Fitting a helical minibinder to a phasin domain

A tyrosine stands out among the leucines, valines and methionines of this helical binding site. The target is a phasin domain-containing protein from Gammaproteobacteria, and the binder is a 63-residue minibinder with two helices. Every structure and outcome here is a computed prediction, and none has been tested at the bench.

The target sequence: MANAKESIEMINEFNTTGYDSFRQLTDISLKTWNQVMEAQINTVSSLMNTSMEQLKLVSEAKDYHEVVRGQMDLTRKLGEELMTKTREAVEMSQKTGEEVRSWYESNLATANEQISKVAEKAA

The starting binder: GFLGSLLEIVEDNWEKLEELEENPDEDDGREKLKEILADFVSRLKKAVKDNVEDQASFASSHQ

Folding the sequences together gives this model.
């Protein structure tokens, strides 16, 4: 009687731990997705603003070659900003990797604790 | 990915501007410059639209 009830409780606790681990992984993945999207949206906003400045220069310029050189300078600034945003995205990926590893280590410790509980009761 | 597409658009635009800087015909050059910038803005808008559609597909997909 007591052994059957204890076994059911251990199985339920093990299943609940597995569910919590899956939910935590899902939360980490969602956080990473949101961070990547935000970085991309910020980069696009910078590109659109610079593009509109380039269009204004074409409409306002008196010297054609000055317009071309101005456009090249703005395009260079845009490329540099994209490289900066790419570096920031890489840094976020590294931070996310650390969070996934921490999640794994936590869940491994939890699983070992559950196994130890089962082993103690079987003894 | 999205940033890779943006970098390609910027690189292509730079190359077109470099070629245009050598054009001695001011009227032709201004017309081509407008076309280059309009294409640049159009490609940026398309890249944003495609990224938004990927987000919407991700959110509304039924699996």

That tyrosine is the target's Tyr64. Each trial makes substitutions in the best binder so far, called the reference, and is judged against it.

Binder Leu6 rests on target Leu47 and Leu82, while binder Glu18 grazes target Met72. Is Leu6Ile/Glu18Lys a gain, a loss or a wash? A predicted wash, so the reference stays. Ile6 keeps target Leu82 and trades Leu47 for Val44, and Lys18 settles against target Met72. The contacts seem to be rearranged without net benefit.

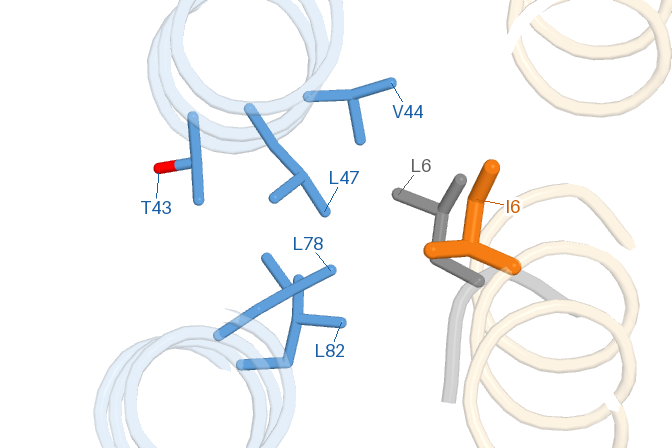
Leu6Ile, with the old side chain in gray, the new in orange, and target residues including Val44, Leu47 and Leu82 in blue. These views use one predicted model apiece and draw its polar contacts as dashes; the text follows the consensus of the predictions, so the two can differ.

What does Glu21Trp do to binding, given that the glutamate lies against target Val68? Nothing notable: predicted binding holds steady. Trp21 spreads over target His65, Val68, Arg69 and Met72, with a backbone hydrogen bond to His65. Other binder residues lose contacts with target Tyr64 and Trp33, which may cancel the gain.

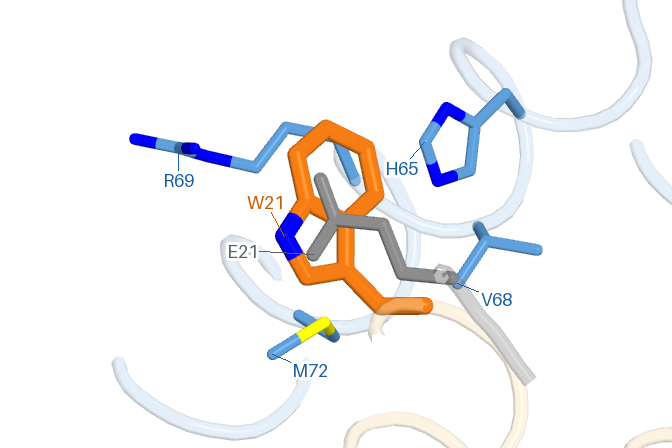
Glu21Trp with target His65, Val68, Arg69 and Met72.

Binder Glu26 leans on target Tyr64. Would Glu26Val disrupt binding? No, modelled binding looks undisturbed. Valine meets the same ring, suggesting that this contact needs no charge in the starting design.

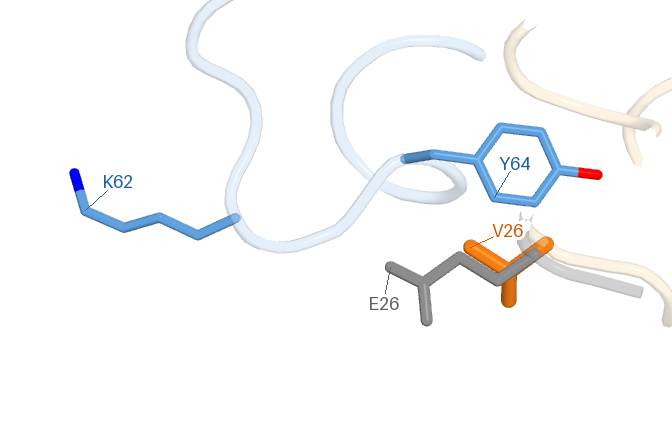
Glu26Val with target Lys62 and Tyr64.

Were the binder to carry Glu26Trp at that same contact with target Tyr64, how would it fare? It is predicted to be on par with the reference. The variant's placement is uncertain, so contacts cannot explain the result.

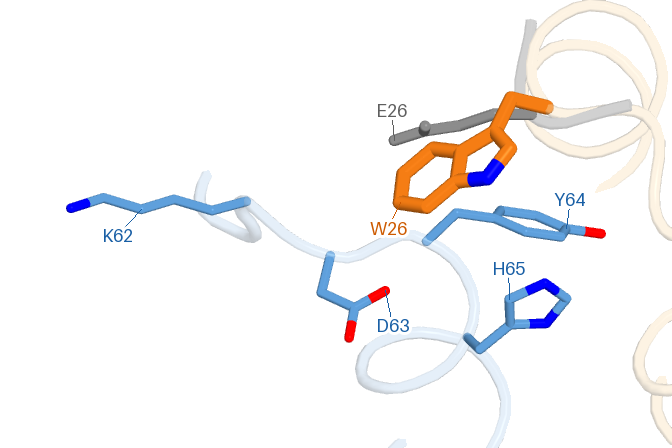
Glu26Trp laid onto the reference pose, with target Lys62, Asp63, Tyr64 and His65.

Binder Val41 brushes target Ser51 and Leu55, and the binder's terminal Gln63 has no lasting contact. A quick check on Val41Gln/Gln63Asn: gain, loss or wash? A large predicted gain, and this becomes the reference. Gln41 still only brushes the same pair, Asn63 stays free, and binder Phe40 picks up target Gln54. Glutamine may suit these polar neighbors, but the contacts hardly explain so large a change, and neither substitution is tested alone.

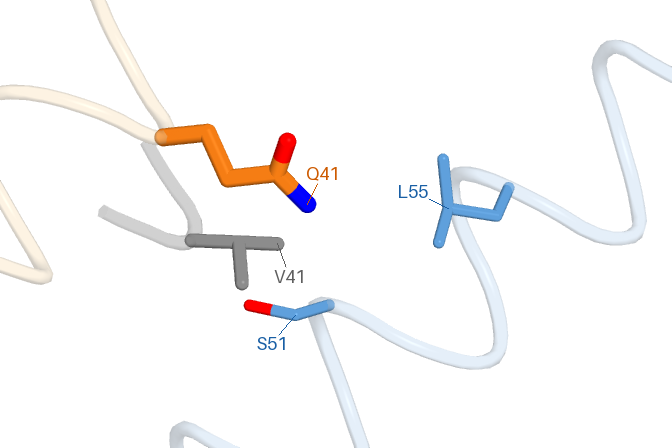
Val41Gln with target Ser51 and Leu55.

Binder Trp14 now covers target Met72 and Thr75, while binder Lys34 has no regular partner. What does Trp14Glu/Lys34Ala do to binding? It strengthens predicted binding, and both substitutions carry forward. Glu14 forms a salt bridge with target Arg76, as does binder Glu18, one helical turn away. Ala34 makes no stable contact. Charge pairing is a plausible reason, though the two substitutions' shares are unknown.

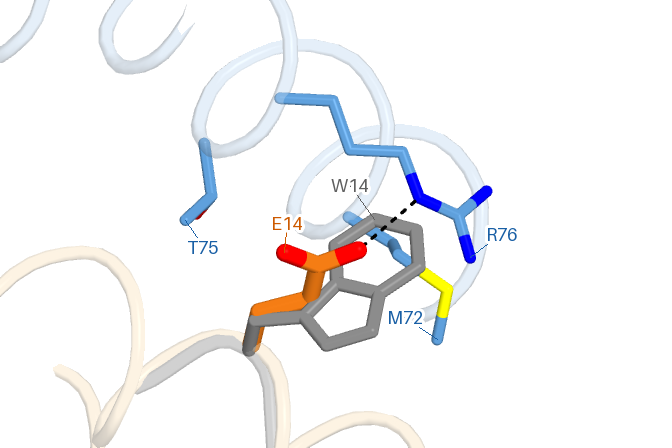
Trp14Glu with target Met72, Thr75 and Arg76.

In this reference, binder Glu21 touches target Val68 and Met72 and forms a salt bridge with Arg69. Binder Glu26 meets target Tyr64 and hydrogen-bonds to His65. Would Glu21Ile/Glu26Tyr disrupt binding? Yes, severely, according to the prediction. The binder shifts, leaving Ile21 on target Val68 and Tyr26 on target Ala61 and Tyr64. Losing the salt bridge and hydrogen bond together may loosen this end of the interface.

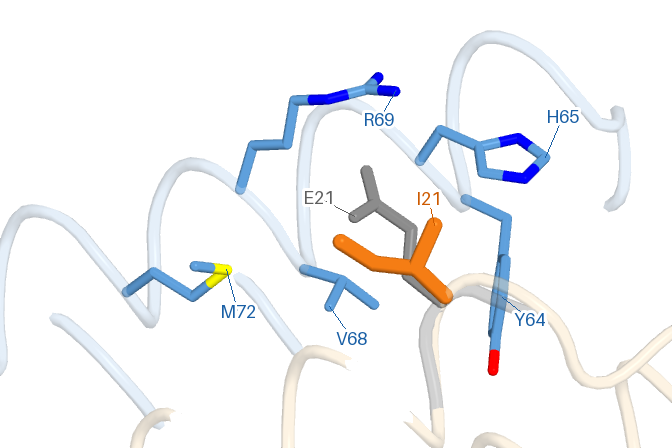
Glu21Ile with target Val68, Arg69 and Met72, the old binder laid onto the new pose.

Binder Leu33 sits against target Val67. With Leu33Trp, how would the binder fare? Far worse than the reference, the model predicts. The new ring reaches target Val58 as well as Val67, but binder Glu18 loses its salt bridge and binder Glu26 leaves target Tyr64. The extra bulk probably disturbs the surrounding fit.

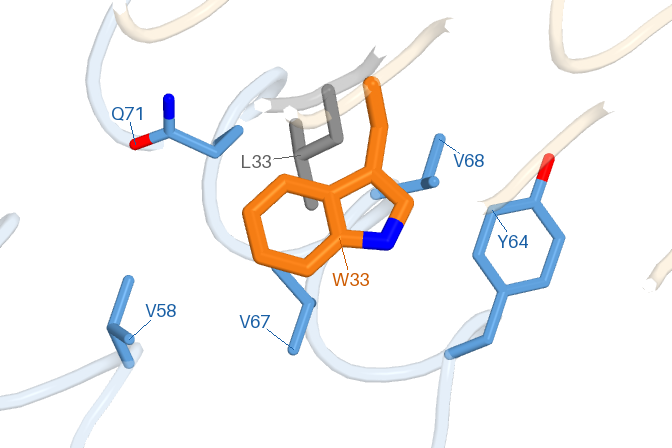
Leu33Trp with target Val58, Tyr64 and Val67.

Binder Glu26 engages target Tyr64 and His65, and binder Phe40 meets target Gln54. Is Glu26Asn/Phe40Leu a gain, a loss or a wash? A large predicted loss. Both replacements are smaller and might fall short of their partners, but without a reliable pose that remains a guess.

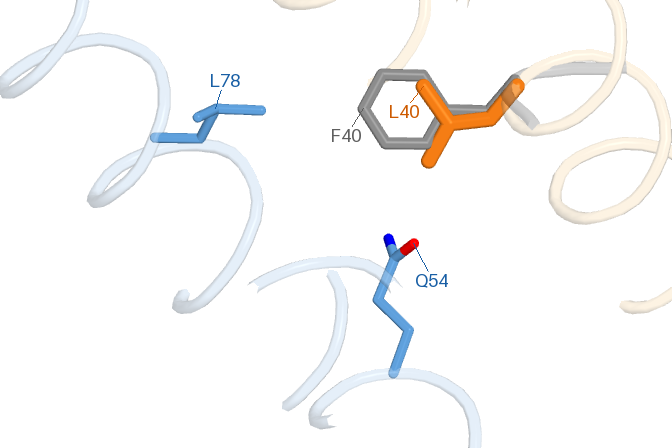
Phe40Leu laid onto the reference pose, with target Gln54 and Leu78.

Binder Leu37 contacts target Gln71. What does Leu37Met do to binding? It strengthens binding in the model, giving a new reference. The methionine keeps target Gln71 and adds Gln54, Val58 and Val67, with a backbone hydrogen bond to Gln54. Its flexible, unbranched chain probably threads among these residues more easily than leucine's forked one.

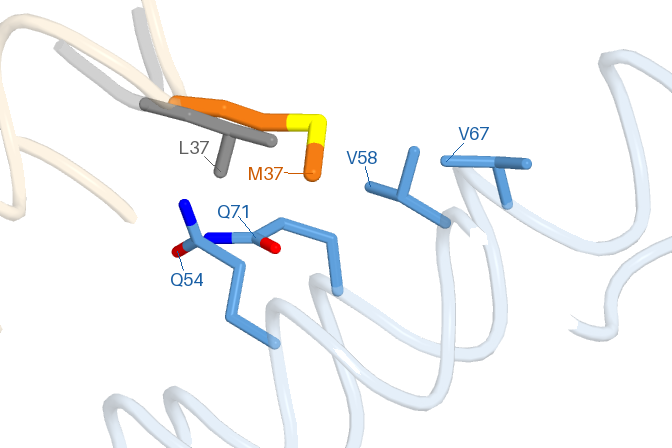
Leu37Met with target Gln54, Val58, Val67 and Gln71.

Binder Leu33 now nestles among target Tyr64, Val67 and Val68. Would Leu33Val disrupt binding? Yes, predicted binding falls sharply. Val33 retains the target's tyrosine but loses both valines. Since tryptophan also fares badly here, the pocket appears to need a side chain of about leucine's size.

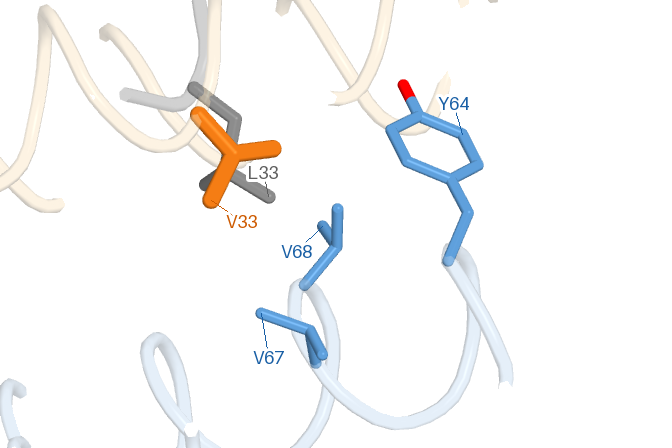
Leu33Val with target Tyr64, Val67 and Val68.

Binder Glu14 touches target Met72 and pairs with Arg76, while binder Phe58 has no persistent contact. Were the binder to carry Glu14Trp/Phe58Ser, how would it compare? It is expected to match the reference, which stays. Trp14 covers target Met72 and Thr75 again, the salt bridges to Arg76 vanish, and Ser58 is unengaged. Broad packing may substitute for charge pairing, a caution against crediting the earlier gain to Glu14 alone.

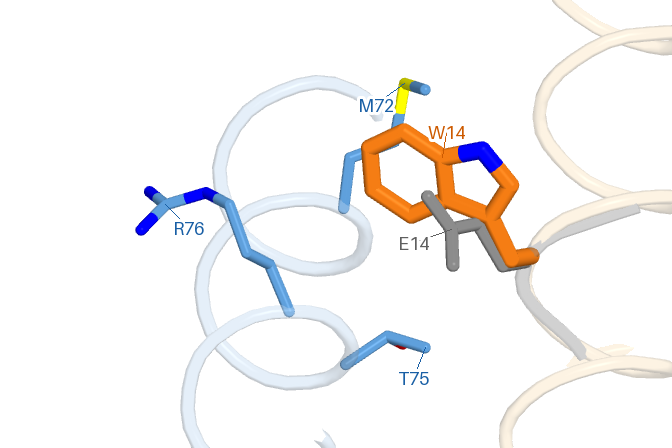
Glu14Trp with target Met72, Thr75 and Arg76.

Binder Gln55 skims target Trp33, Met37 and Gln40, and binder Ser61 has no fixed partner. A quick check on Gln55Val/Ser61Phe: gain, loss or wash? A computed wash. Val55 rests against the target's Met37 and Phe61 finds no lasting contact, suggesting that this end of the helix contributes little.

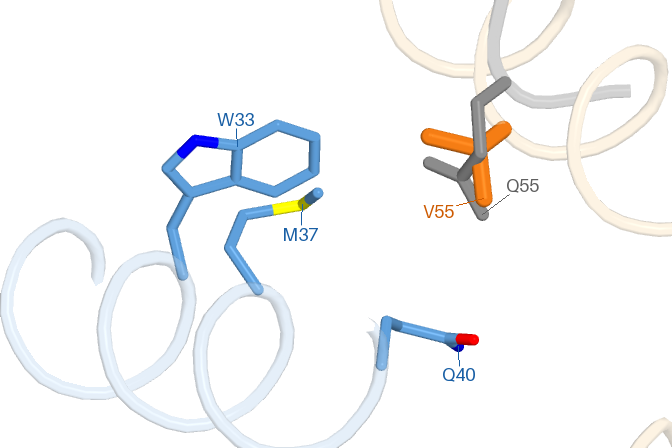
Gln55Val with target Trp33, Met37 and Gln40.

Binder Leu3 lies against target Lys85 and Thr86, while binder Glu26 holds target Tyr64 and His65. What does Leu3Ala/Glu26Val do to binding? It greatly weakens predicted binding. The pose moves, Ala3 only grazes target Met83, and Val26 meets target Ala61 and Tyr64 with no bond to His65. Glu26Val alone is neutral in the starting design, but that design lacks this hydrogen bond, so either substitution could be responsible here.

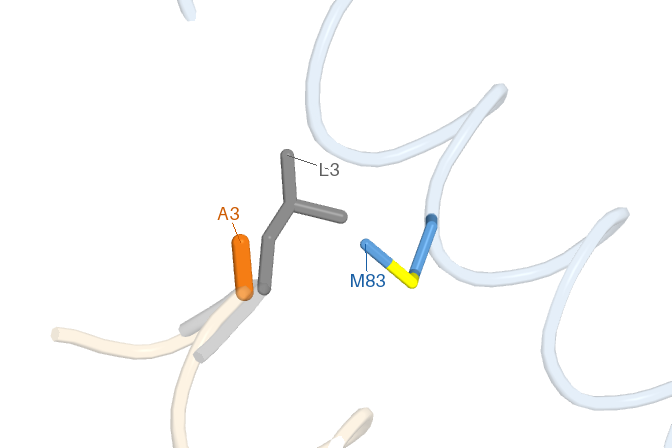
Leu3Ala with target Met83, the old binder laid onto the new pose.

Binder Phe2 touches target Thr43, and binder Gly29 just reaches target Tyr64. Would Phe2Trp/Gly29Phe disrupt binding? Yes, the predicted damage is large. Trp2 adds target Leu47, and Phe29 covers target Tyr64, His65 and Val68, yet binder Asn13, Glu14 and Glu26 all lose contacts. The added bulk may make new contacts at the expense of more useful ones.

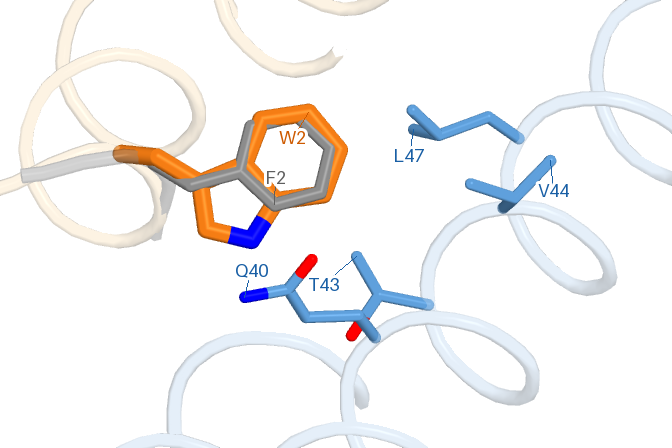
Phe2Trp with target Gln40, Thr43, Val44 and Leu47.

Binder Glu18 pairs with target Arg76, and binder Leu44 meets target Leu78. How would a binder carrying Glu18Gln/Leu44Phe fare? Far worse than the reference, by prediction. Neutral Gln18 gives up the salt bridge and merely brushes target Met72. Phe44 spans target Leu47, Leu78 and Leu82, while binder Leu6 loses target Leu47. Lost charge, crowding or both could be the cause.

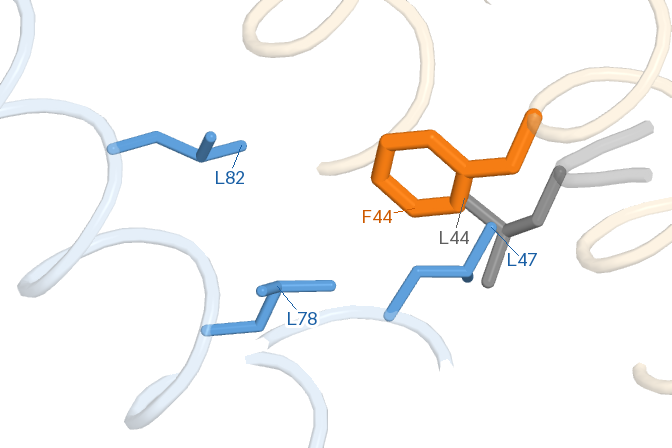
Leu44Phe with target Leu47, Leu78 and Leu82.

Binder Arg30 lies along target Tyr64. Is Arg30Phe a gain, a loss or a wash? A predicted loss. Phe30 still meets the tyrosine, but binder Glu26 loses both that ring and its hydrogen bond to target His65. The arginine may help position the glutamate, one turn away, as an uncharged ring cannot.

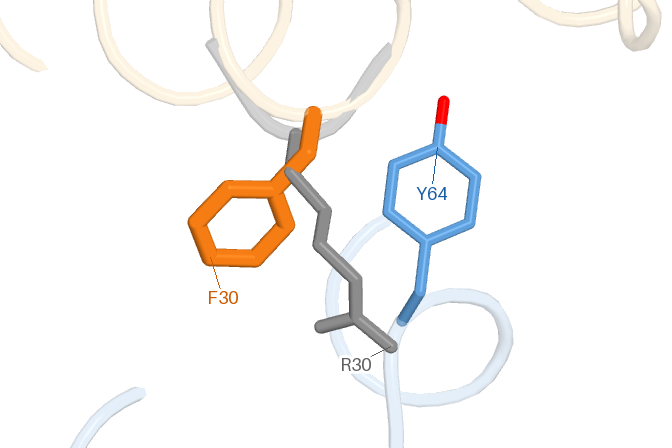
Arg30Phe with target Tyr64.

Binder Gln55 makes only glancing contact with target Trp33, Met37 and Gln40. What does Gln55Asn do to binding? Nothing notable: computed binding holds steady. The shorter amide just reaches target Gln40, again suggesting a tolerant edge position.

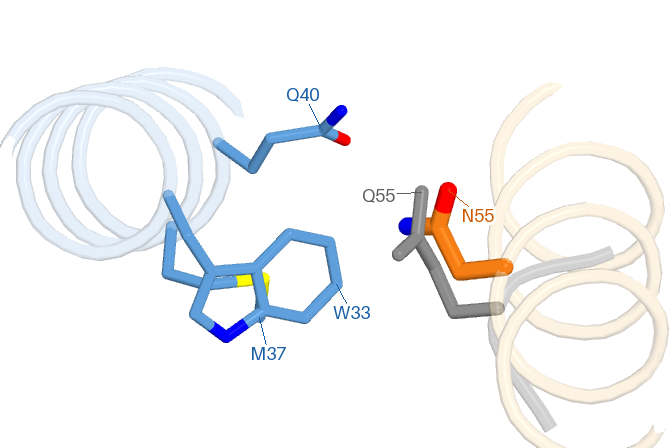
Gln55Asn with target Trp33, Met37 and Gln40.

The best design overall carries Trp14Glu/Lys34Ala/Leu37Met/Val41Gln/Gln63Asn. It is predicted to bind far better than the starting binder, and its interface is modelled with confidence.

Its sequence: GFLGSLLEIVEDNEEKLEELEENPDEDDGREKLAEIMADFQSRLKKAVKDNVEDQASFASSHN

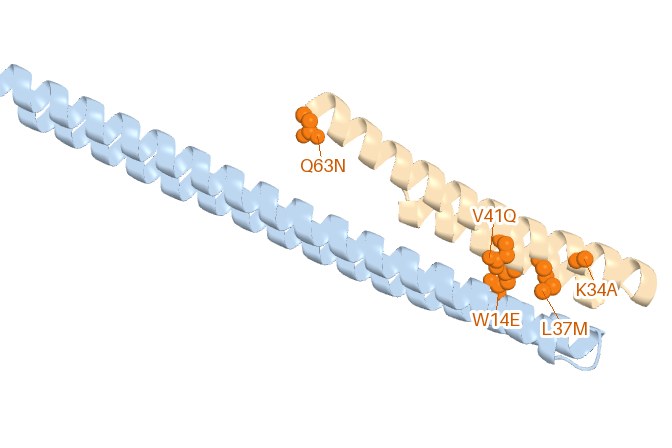
The final complex, with the target in pale blue, the binder in pale orange and the side chains that differ from the start as orange spheres.

For this target, the predictions favor a closely fitted hydrophobic core. On the binder's second helix, that means leucine at 33, against target Tyr64, Val67 and Val68, and flexible methionine at 37, among target Gln54, Val58, Val67 and Gln71. On the first helix, binder Leu3, Leu6, Leu7, Val10 and Leu17 form a nonpolar stripe along the target's helix from Gln71 to Thr86.

Around that core, they favor matched polar partners, although much of the evidence comes from paired substitutions. In the final model, binder Gln41 hydrogen-bonds to target Ser51 and Gln54, and binder Glu26 to target His65, with binder Arg30 alongside. Binder Glu14 and Glu18 pair with target Arg76, though tryptophan also seems workable at 14.

The predictions argue against a much larger or a smaller side chain at binder position 33, and against phenylalanine at 30. They also disfavor the combinations that add bulk at 2 and 29, enlarge 44 while neutralizing 18, or replace Glu26 once its hydrogen bond has formed. Binder positions 55, 58 and 61 look tolerant. Across the site, a new contact is no promise of better predicted binding if it costs ones already in place.